The target is 4a-hydroxytetrahydrobiopterin dehydratase.

Target sequence: MTISAIWRFTGSANTASHSQKVVMILNEQQRKQLLQPLINKGWKMVEGRDAIRKNLQFKNFSEAFGFMTQVAMCAEKMNHHPEWFNVYNKIEVTLSSHDVNGLSERDVELASYIEKLSN

Starting nanobody, numbered sequentially rather than by an antibody scheme: EVQLLESGGGEVQPGGSLRLSCAASGFTFSESSMSWYRQAPGKQREWVSVIFQLGYILYAESVKGRFTISRDNAKNTLYLQMSSLRAEDTAVYYCTSLTLVNRAANRYVYYWGQGTLVTVKP

Here is the predicted structure of the unmutated complex.
């Protein structure tokens, strides 16, 4: 190992630009590490689609709508919005990322926030 | 121009501690999910931890309880506090961001730093 290699990792890296692009579908490791914990908390894979879904039930409409309002505000901050269906006190939430036709880290983030709000 | 600049790597004895920093510029840091990845010699790059835009945190099972990720949005800086280091933690550690670059088109991209080497001497 040379001194120049050390400097490239510690000193000279401060001037380099580096980028990757394109949001990616969750890979195998990410599914085991990020997605499986959500599955264990009641999220289910949607049949025929790379998406997760959870059914939630609240005491009444006001509590269901209040929950949806909190999720909507965070979804807007993320620019990532759920597909959802509400009747009275029941909400079906489905998450997927259209731009990659599947699950991405953005779906994990929103699902994790939903778990925080509903527990 | 996006930059992610890691620092804080070095050599440490088993059981020791290191703190990695990642200085970010050229994008809206507070609207990004930030992660650490690592790559050991001869192995595939692996995910270590993420701190999401909204503050939620996840860890790989192999580092849970030993590593702590954090962010300072005012300083545009991501941190990884590593403790109880083991030989198998030896790797180049990469700072990454998942960043919204076009809100109207709902386009996100990953950015990657150059990495910082952590060596845990046997």
């Amino acid at each position: 190992m040379t001194i120049s290699a050390i400097w490239r990792f510690t000193g000279s890296a401060n001037t380099a630009s580096h980028s990757q692009k394109v949001v990616m579908i969750l890979n195998e490791q990410q599914r085991k590490q990020l997605l499986q914990p959500l599955i264990n908390k009641g999220w289910k894979m949607v049949e025929g689609r790379d998406a997760i879904r959870k059914n939630l039930q609240f005491k009444n409409f006001s509590e269901a709508f209040g929950f949806m309002t909190q999720v909507a505000m965070c979804a807007e901050k993320m620019n990532h919005h759920p597909e959802w269906f509400n009747v009275y006190n029941k909400i079906e939430v489905t998450l997927s990322s259209h731009d990659v036709n599947g699950l991405s880290e953005r779906d994990v983030e929103l699902a994790s926030y939903i778990e925080k709000l509903s527990n | 121009e996006v930059q992610l600049l890691e620092s804080g790597g070095g050599e440490v004895q088993p059981g020791g501690s290191l703190r990695l920093s990642c200085a970010a510029s050229g994008f809206t840091f507070s609207e990004s999910s930030m992660s650490w990845y690592r790559q050991a010699p001869g192995k595939q790059r692996e995910w270590v931890s993420v701190i999401f835009q909204l503050g939620y945190i996840l860890y790989a099972e192999s580092v849970k309880g030993r590593f702590t990720i954090s962010r300072d949005n005012a300083k545009n800086t991501l941190y990884l506090q590593m403790s109880s280091l083991r030989a198998e933690d030896t790797a180049v550690y990469y700072c990454t961001s998942l960043t919204l670059v076009n809100r109207a088109a709902n386009r996100y991209v990953y950015y990657w730093g150059q990495g910082t080497l952590v060596t845990v001497k046997p």

All structures and effects on binding described here are computed predictions, not laboratory measurements.

## Position 103

Does serine in place of Arg103, in CDR3, give the binder better affinity than the starting design has? No, predicted affinity is poorer. Arginine forms a salt bridge with the target's Glu76 and hydrogen bonds to Glu76 and Asn79. The mutant cannot be placed reliably, but short, neutral serine could not keep that bridge. The starting design remains the incumbent.

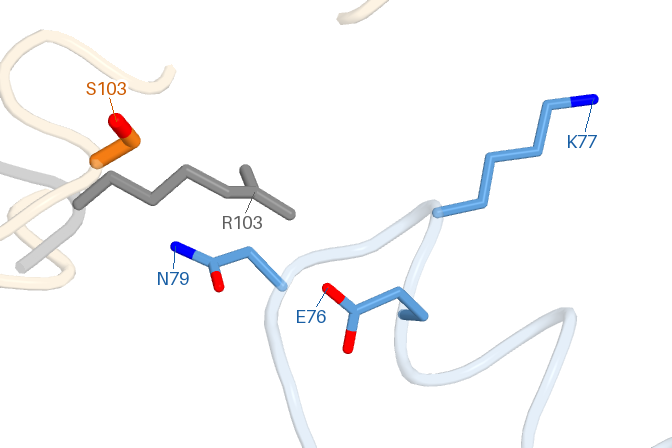
Serine (orange) in place of Arg103 (gray), with the target's Glu76, Lys77 and Asn79 (blue). Here and below, any dashes link polar atoms that lie close in one sampled model; only those that persist from model to model count as bonds in the text.

## Position 52

Say we put arginine in place of Phe52, in CDR2: gain, loss, or no real change in binding? A predicted loss. The ring rests against the target's helical residues Glu105, Val108 and Glu109. The mutant's binding geometry is uncertain; despite the nearby acids, this spot may prefer a flat, nonpolar group.

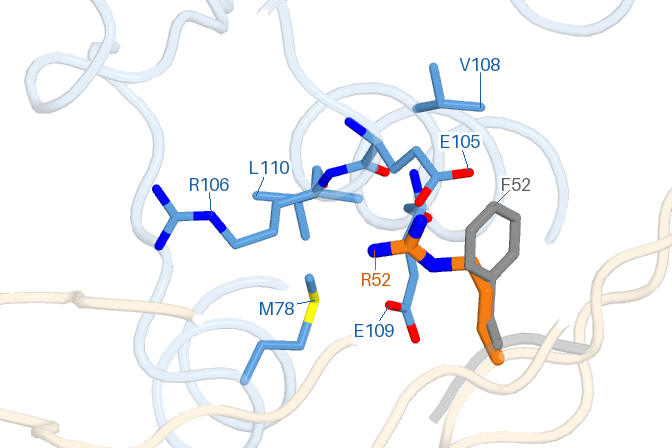
Arginine in place of Phe52, overlaid on the incumbent's pose, near the target's Glu105, Val108 and Glu109.

## Position 108

With tryptophan in place of Tyr108, in CDR3, which way does binding move? Upward: predicted binding improves. Tryptophan gives up tyrosine's hydrogen bond to the target's Met78 backbone but still lies against Val23 and Arg106, perhaps covering them better. Elsewhere, the binder's Tyr37 and Tyr110 gain contacts with the target's Glu105. This mutant becomes the incumbent.

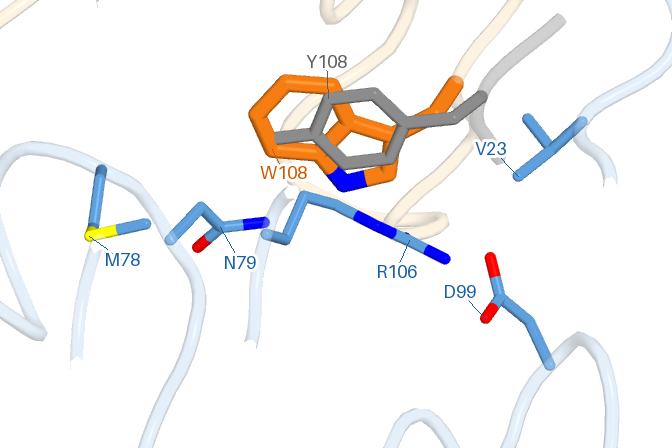
Tryptophan in place of Tyr108, with the target's Val23, Met78 and Arg106.

## Position 100

Does histidine in place of Leu100, in CDR3, make the association less stable? Yes, the modelled association is far less stable. Leucine sits against Asn79 in a target loop. The model settles on no trustworthy arrangement for the mutant, so a poor fit for the rigid, polar ring is only an inference.

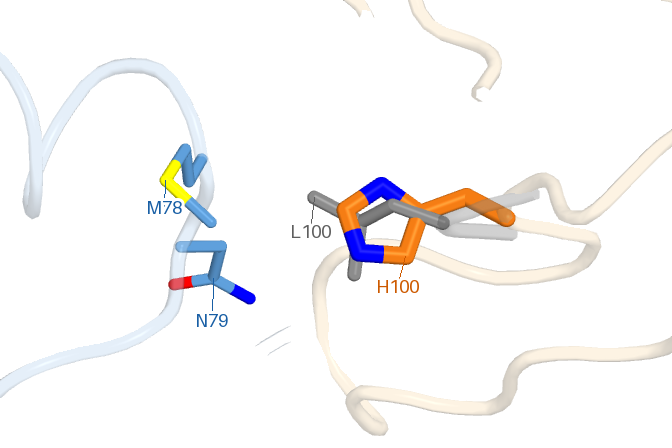
Histidine in place of Leu100, with the target's Met78 and Asn79.

## Position 54

Would glutamate in place of Leu54, in CDR2, improve on the incumbent? No, it is predicted to be a lateral move. Leucine touches the target's Cys74 and Lys77, and its backbone bonds to Glu109. Glutamate instead forms a salt bridge with Lys77 and contacts the target's Tyr113 and Lys116, apparently an even trade. Leucine stays.

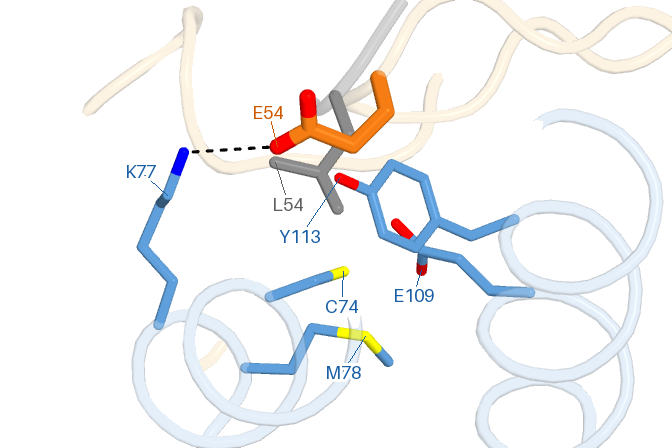
Glutamate in place of Leu54, with the target's Cys74, Lys77 and Tyr113.

## Position 108

Does binding get worse or better with glutamate in place of Trp108? Most likely neither, the model predicts. Glutamate loses the target's Val23 but forms a salt bridge with Arg106. The binder shifts, and its Gln53 also bonds to that arginine. These polar contacts may offset the missing ring. Tryptophan stays.

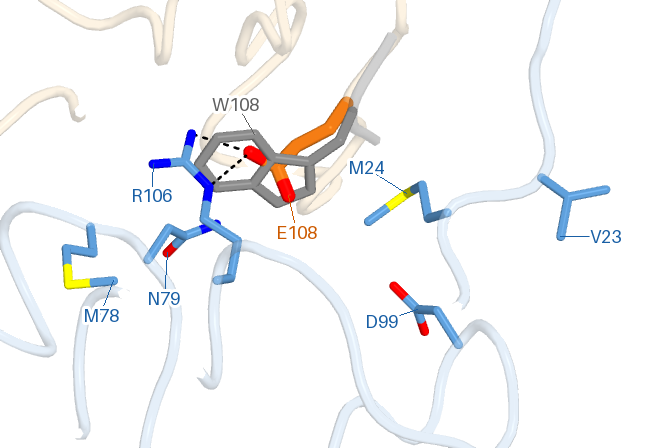
Glutamate in place of Trp108, with the target's Val23, Asp99 and Arg106.

## Position 50

Does leucine in place of Val50, in CDR2, give better affinity than the incumbent has? No, computed affinity is poorer. Neither side chain touches the target consistently, and the binder's Arg45 gains contact with the target's Trp7. The contacts do not explain this result.

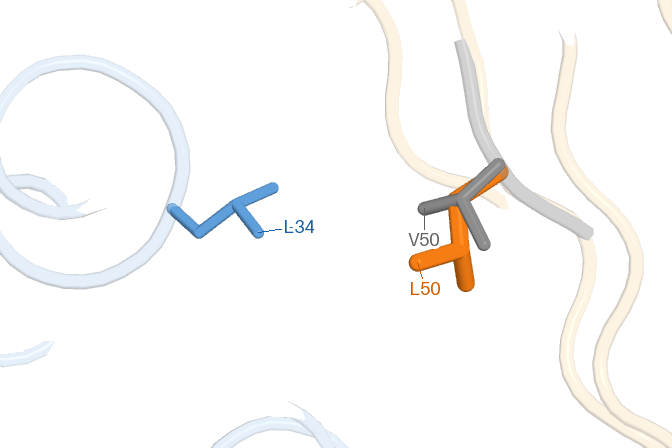
Leucine in place of Val50, with the target's Leu34.

## Positions 53 and 56

Say we put methionine in place of Gln53 and leucine in place of Tyr56, both in CDR2: gain, loss, or no real change? A predicted gain. Methionine keeps glutamine's contact with the target's Met78 and its backbone hydrogen bond to Glu109. Leucine, like tyrosine, meets the target's Ser112, and also reaches Tyr113 and Lys116. Nonpolar packing may improve, but neither change can be credited alone. Both carry forward.

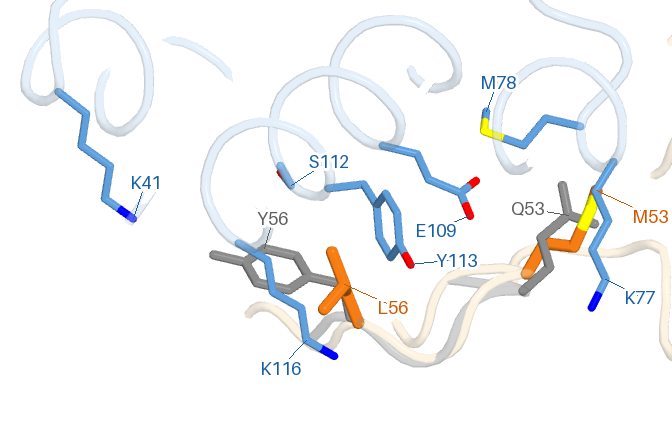
Methionine in place of Gln53 and leucine in place of Tyr56, with the target's Met78, Ser112, Tyr113 and Lys116.

## Position 58

With phenylalanine in place of Leu58, in CDR2, which way does binding move? Upward, in the prediction. Leucine only grazes the target's Leu34, Val108 and Ser112, whereas the larger ring settles against Leu34, plausibly filling a gap. The binder shifts, bringing its framework Trp47 against the target's Gln29 and Gln30, while its Leu56 leaves the target's Tyr113. This mutant becomes the incumbent.

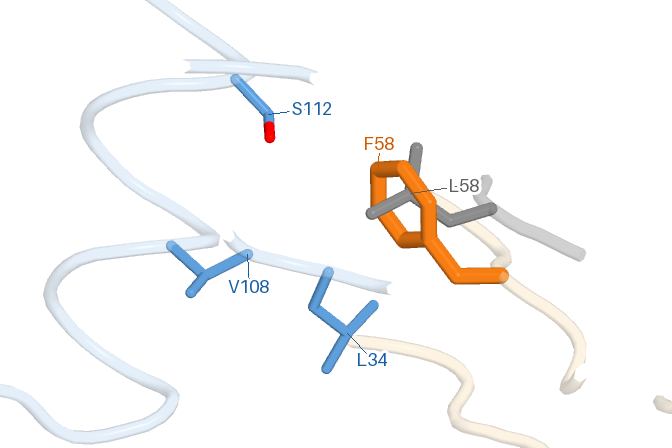
Phenylalanine in place of Leu58, with the target's Leu34, Val108 and Ser112.

## Position 108

Does threonine in place of Trp108 make the association less stable? Yes, predicted stability falls. Tryptophan now spans the target's Met24 and Arg106, while threonine contacts only Arg106, adding a hydrogen bond there. The binder moves, and its Leu98 and Tyr110 lose contacts with the target's Gln20, Val23 and Met24. In this incumbent, the ring may steady its neighbours.

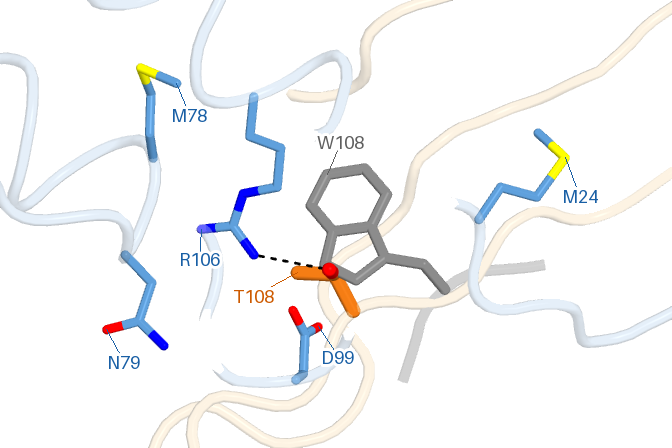
Threonine in place of Trp108, with the target's Met24 and Arg106.

## Position 59

Would arginine in place of Tyr59, in CDR2, improve on the incumbent? No, predicted binding is about level. Tyrosine only brushes the target's Gln33, and arginine finds no lasting partner. The binder shifts and trades contacts elsewhere, but this side chain seems peripheral. Tyrosine stays.

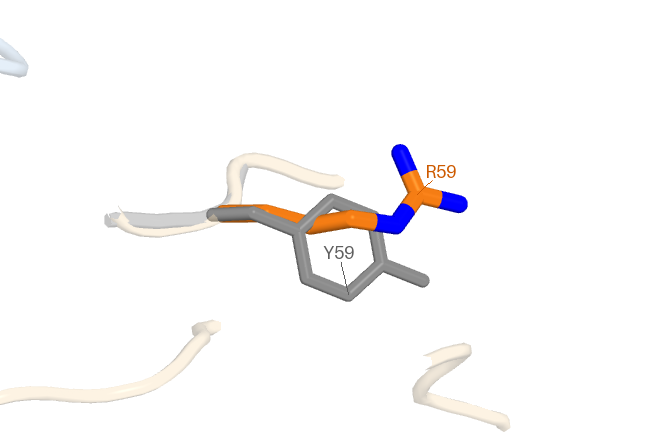
Arginine in place of Tyr59, with no target residue close enough to draw.

## Position 106

Does binding get worse or better with lysine in place of Asn106, in CDR3? Worse, the model predicts. Asparagine hydrogen bonds to the target's Asn79, while lysine merely leans on it, suggesting that the short amide fits better. The binder also shifts, and its Tyr110 loses a backbone hydrogen bond to the target's Gln20.

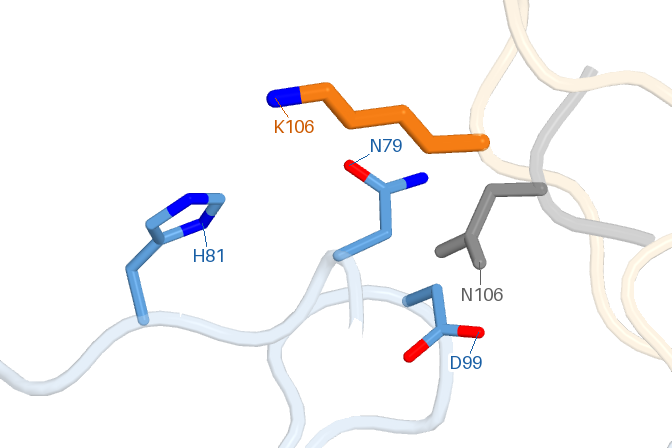
Lysine in place of Asn106, with the target's Asn79, His81 and Asp99.

## Position 110

Does proline in place of Tyr110, in CDR3, give better affinity than the incumbent has? No, predicted affinity is about equal. Tyrosine hydrogen bonds to the target's Gln20 and Glu105 and touches Val23. Proline loses those bonds but nestles against Gln20, Val23 and Met24, which may compensate. Tyrosine stays.

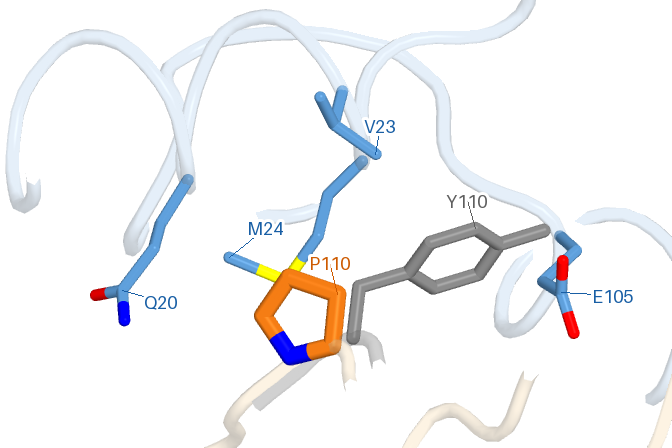
Proline in place of Tyr110, with the target's Gln20, Val23, Met24 and Glu105.

## Position 33

Say we put glycine in place of Ser33, in CDR1: gain, loss, or no real change? No real change in predicted binding. Serine's hydrogen bond to the target's Glu105 disappears, while the binder's Met53 gains contact with the target's Lys77. The bond appears dispensable, though serine stays.

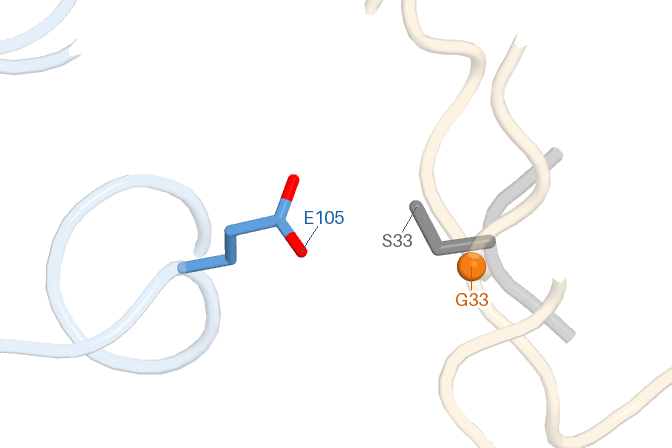
Glycine in place of Ser33, with the target's Glu105.

## Positions 54 and 108

With asparagine in place of Leu54 and glutamate in place of Trp108, which way does binding move? Downward: predicted binding deteriorates sharply. Asparagine loses leucine's contacts with the target's Met78 and Glu109. As the binder shifts, glutamate leaves the target's Met24, bonds to His80 and Arg106, and sits near the like-charged Asp99. This mutant alone cannot separate the two changes.

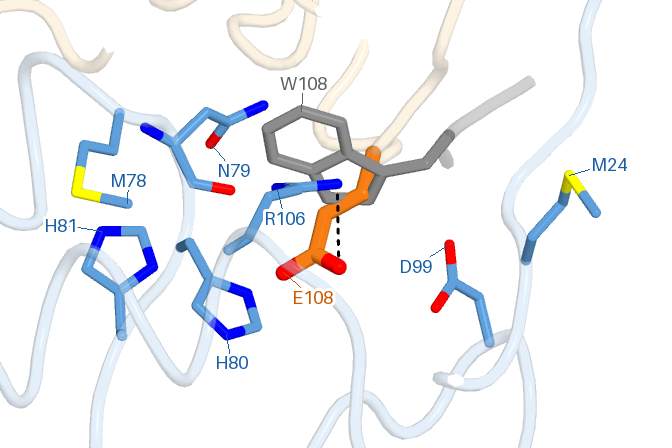
Glutamate in place of Trp108 in the double mutant, with the target's His80, Asp99 and Arg106.

## Position 108

Does glutamate in place of Trp108, by itself, make the present incumbent's association less stable? Yes, far less stable in the model. Glutamate forms a salt bridge with the target's Arg106 and touches Val23 but loses Met24. The binder shifts, its Leu98 also loses Met24, and its Tyr110 loses the bond to the target's Gln20.

A large loss therefore does not require the change at position 54. The same glutamate is tolerated before Met53, Leu56 and Phe58 enter the binder, which suggests that the pose they produce depends more on tryptophan.

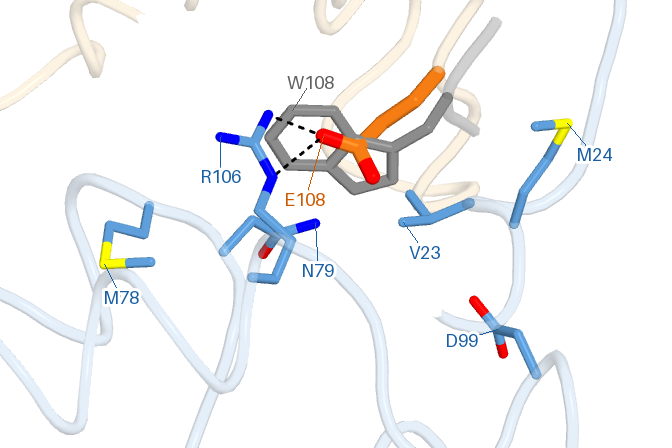
Glutamate in place of Trp108, with the target's Val23, Met24 and Arg106.

## What the predictions favor

The best design has methionine in place of Gln53, leucine in place of Tyr56, phenylalanine in place of Leu58 and tryptophan in place of Tyr108. Its predicted binding is far better than the starting design's, and its interface is modelled with confidence.

Final sequence: EVQLLESGGGEVQPGGSLRLSCAASGFTFSESSMSWYRQAPGKQREWVSVIFMLGLIFYAESVKGRFTISRDNAKNTLYLQMSSLRAEDTAVYYCTSLTLVNRAANRWVYYWGQGTLVTVKP

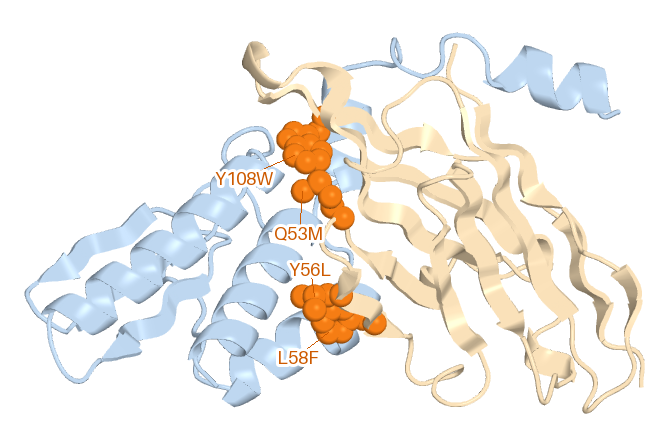
The final complex, with the target pale blue, the binder pale orange and the changed side chains as orange spheres.

In CDR2, the predictions favor nonpolar side chains against the target's helices: the binder's Phe52 on Val108 and its flanking glutamates, Met53 on Met78, Leu56 on Ser112, and Phe58 on Leu34. In CDR3, they favor tryptophan at 108 across the target's Met24 and Arg106. Around the target's Asn79, they favor keeping the binder's aliphatic Leu100, long, basic Arg103 and short amide Asn106.

Binder positions 33, 59 and 110 tolerate the changes tried, and 54 accepts glutamate. The predictions argue against leucine at 50, arginine at 52, histidine at 100, serine at 103 and lysine at 106. With the final CDR2 in place, they also disfavor a small or acidic residue at 108, even one that adds a hydrogen bond or salt bridge.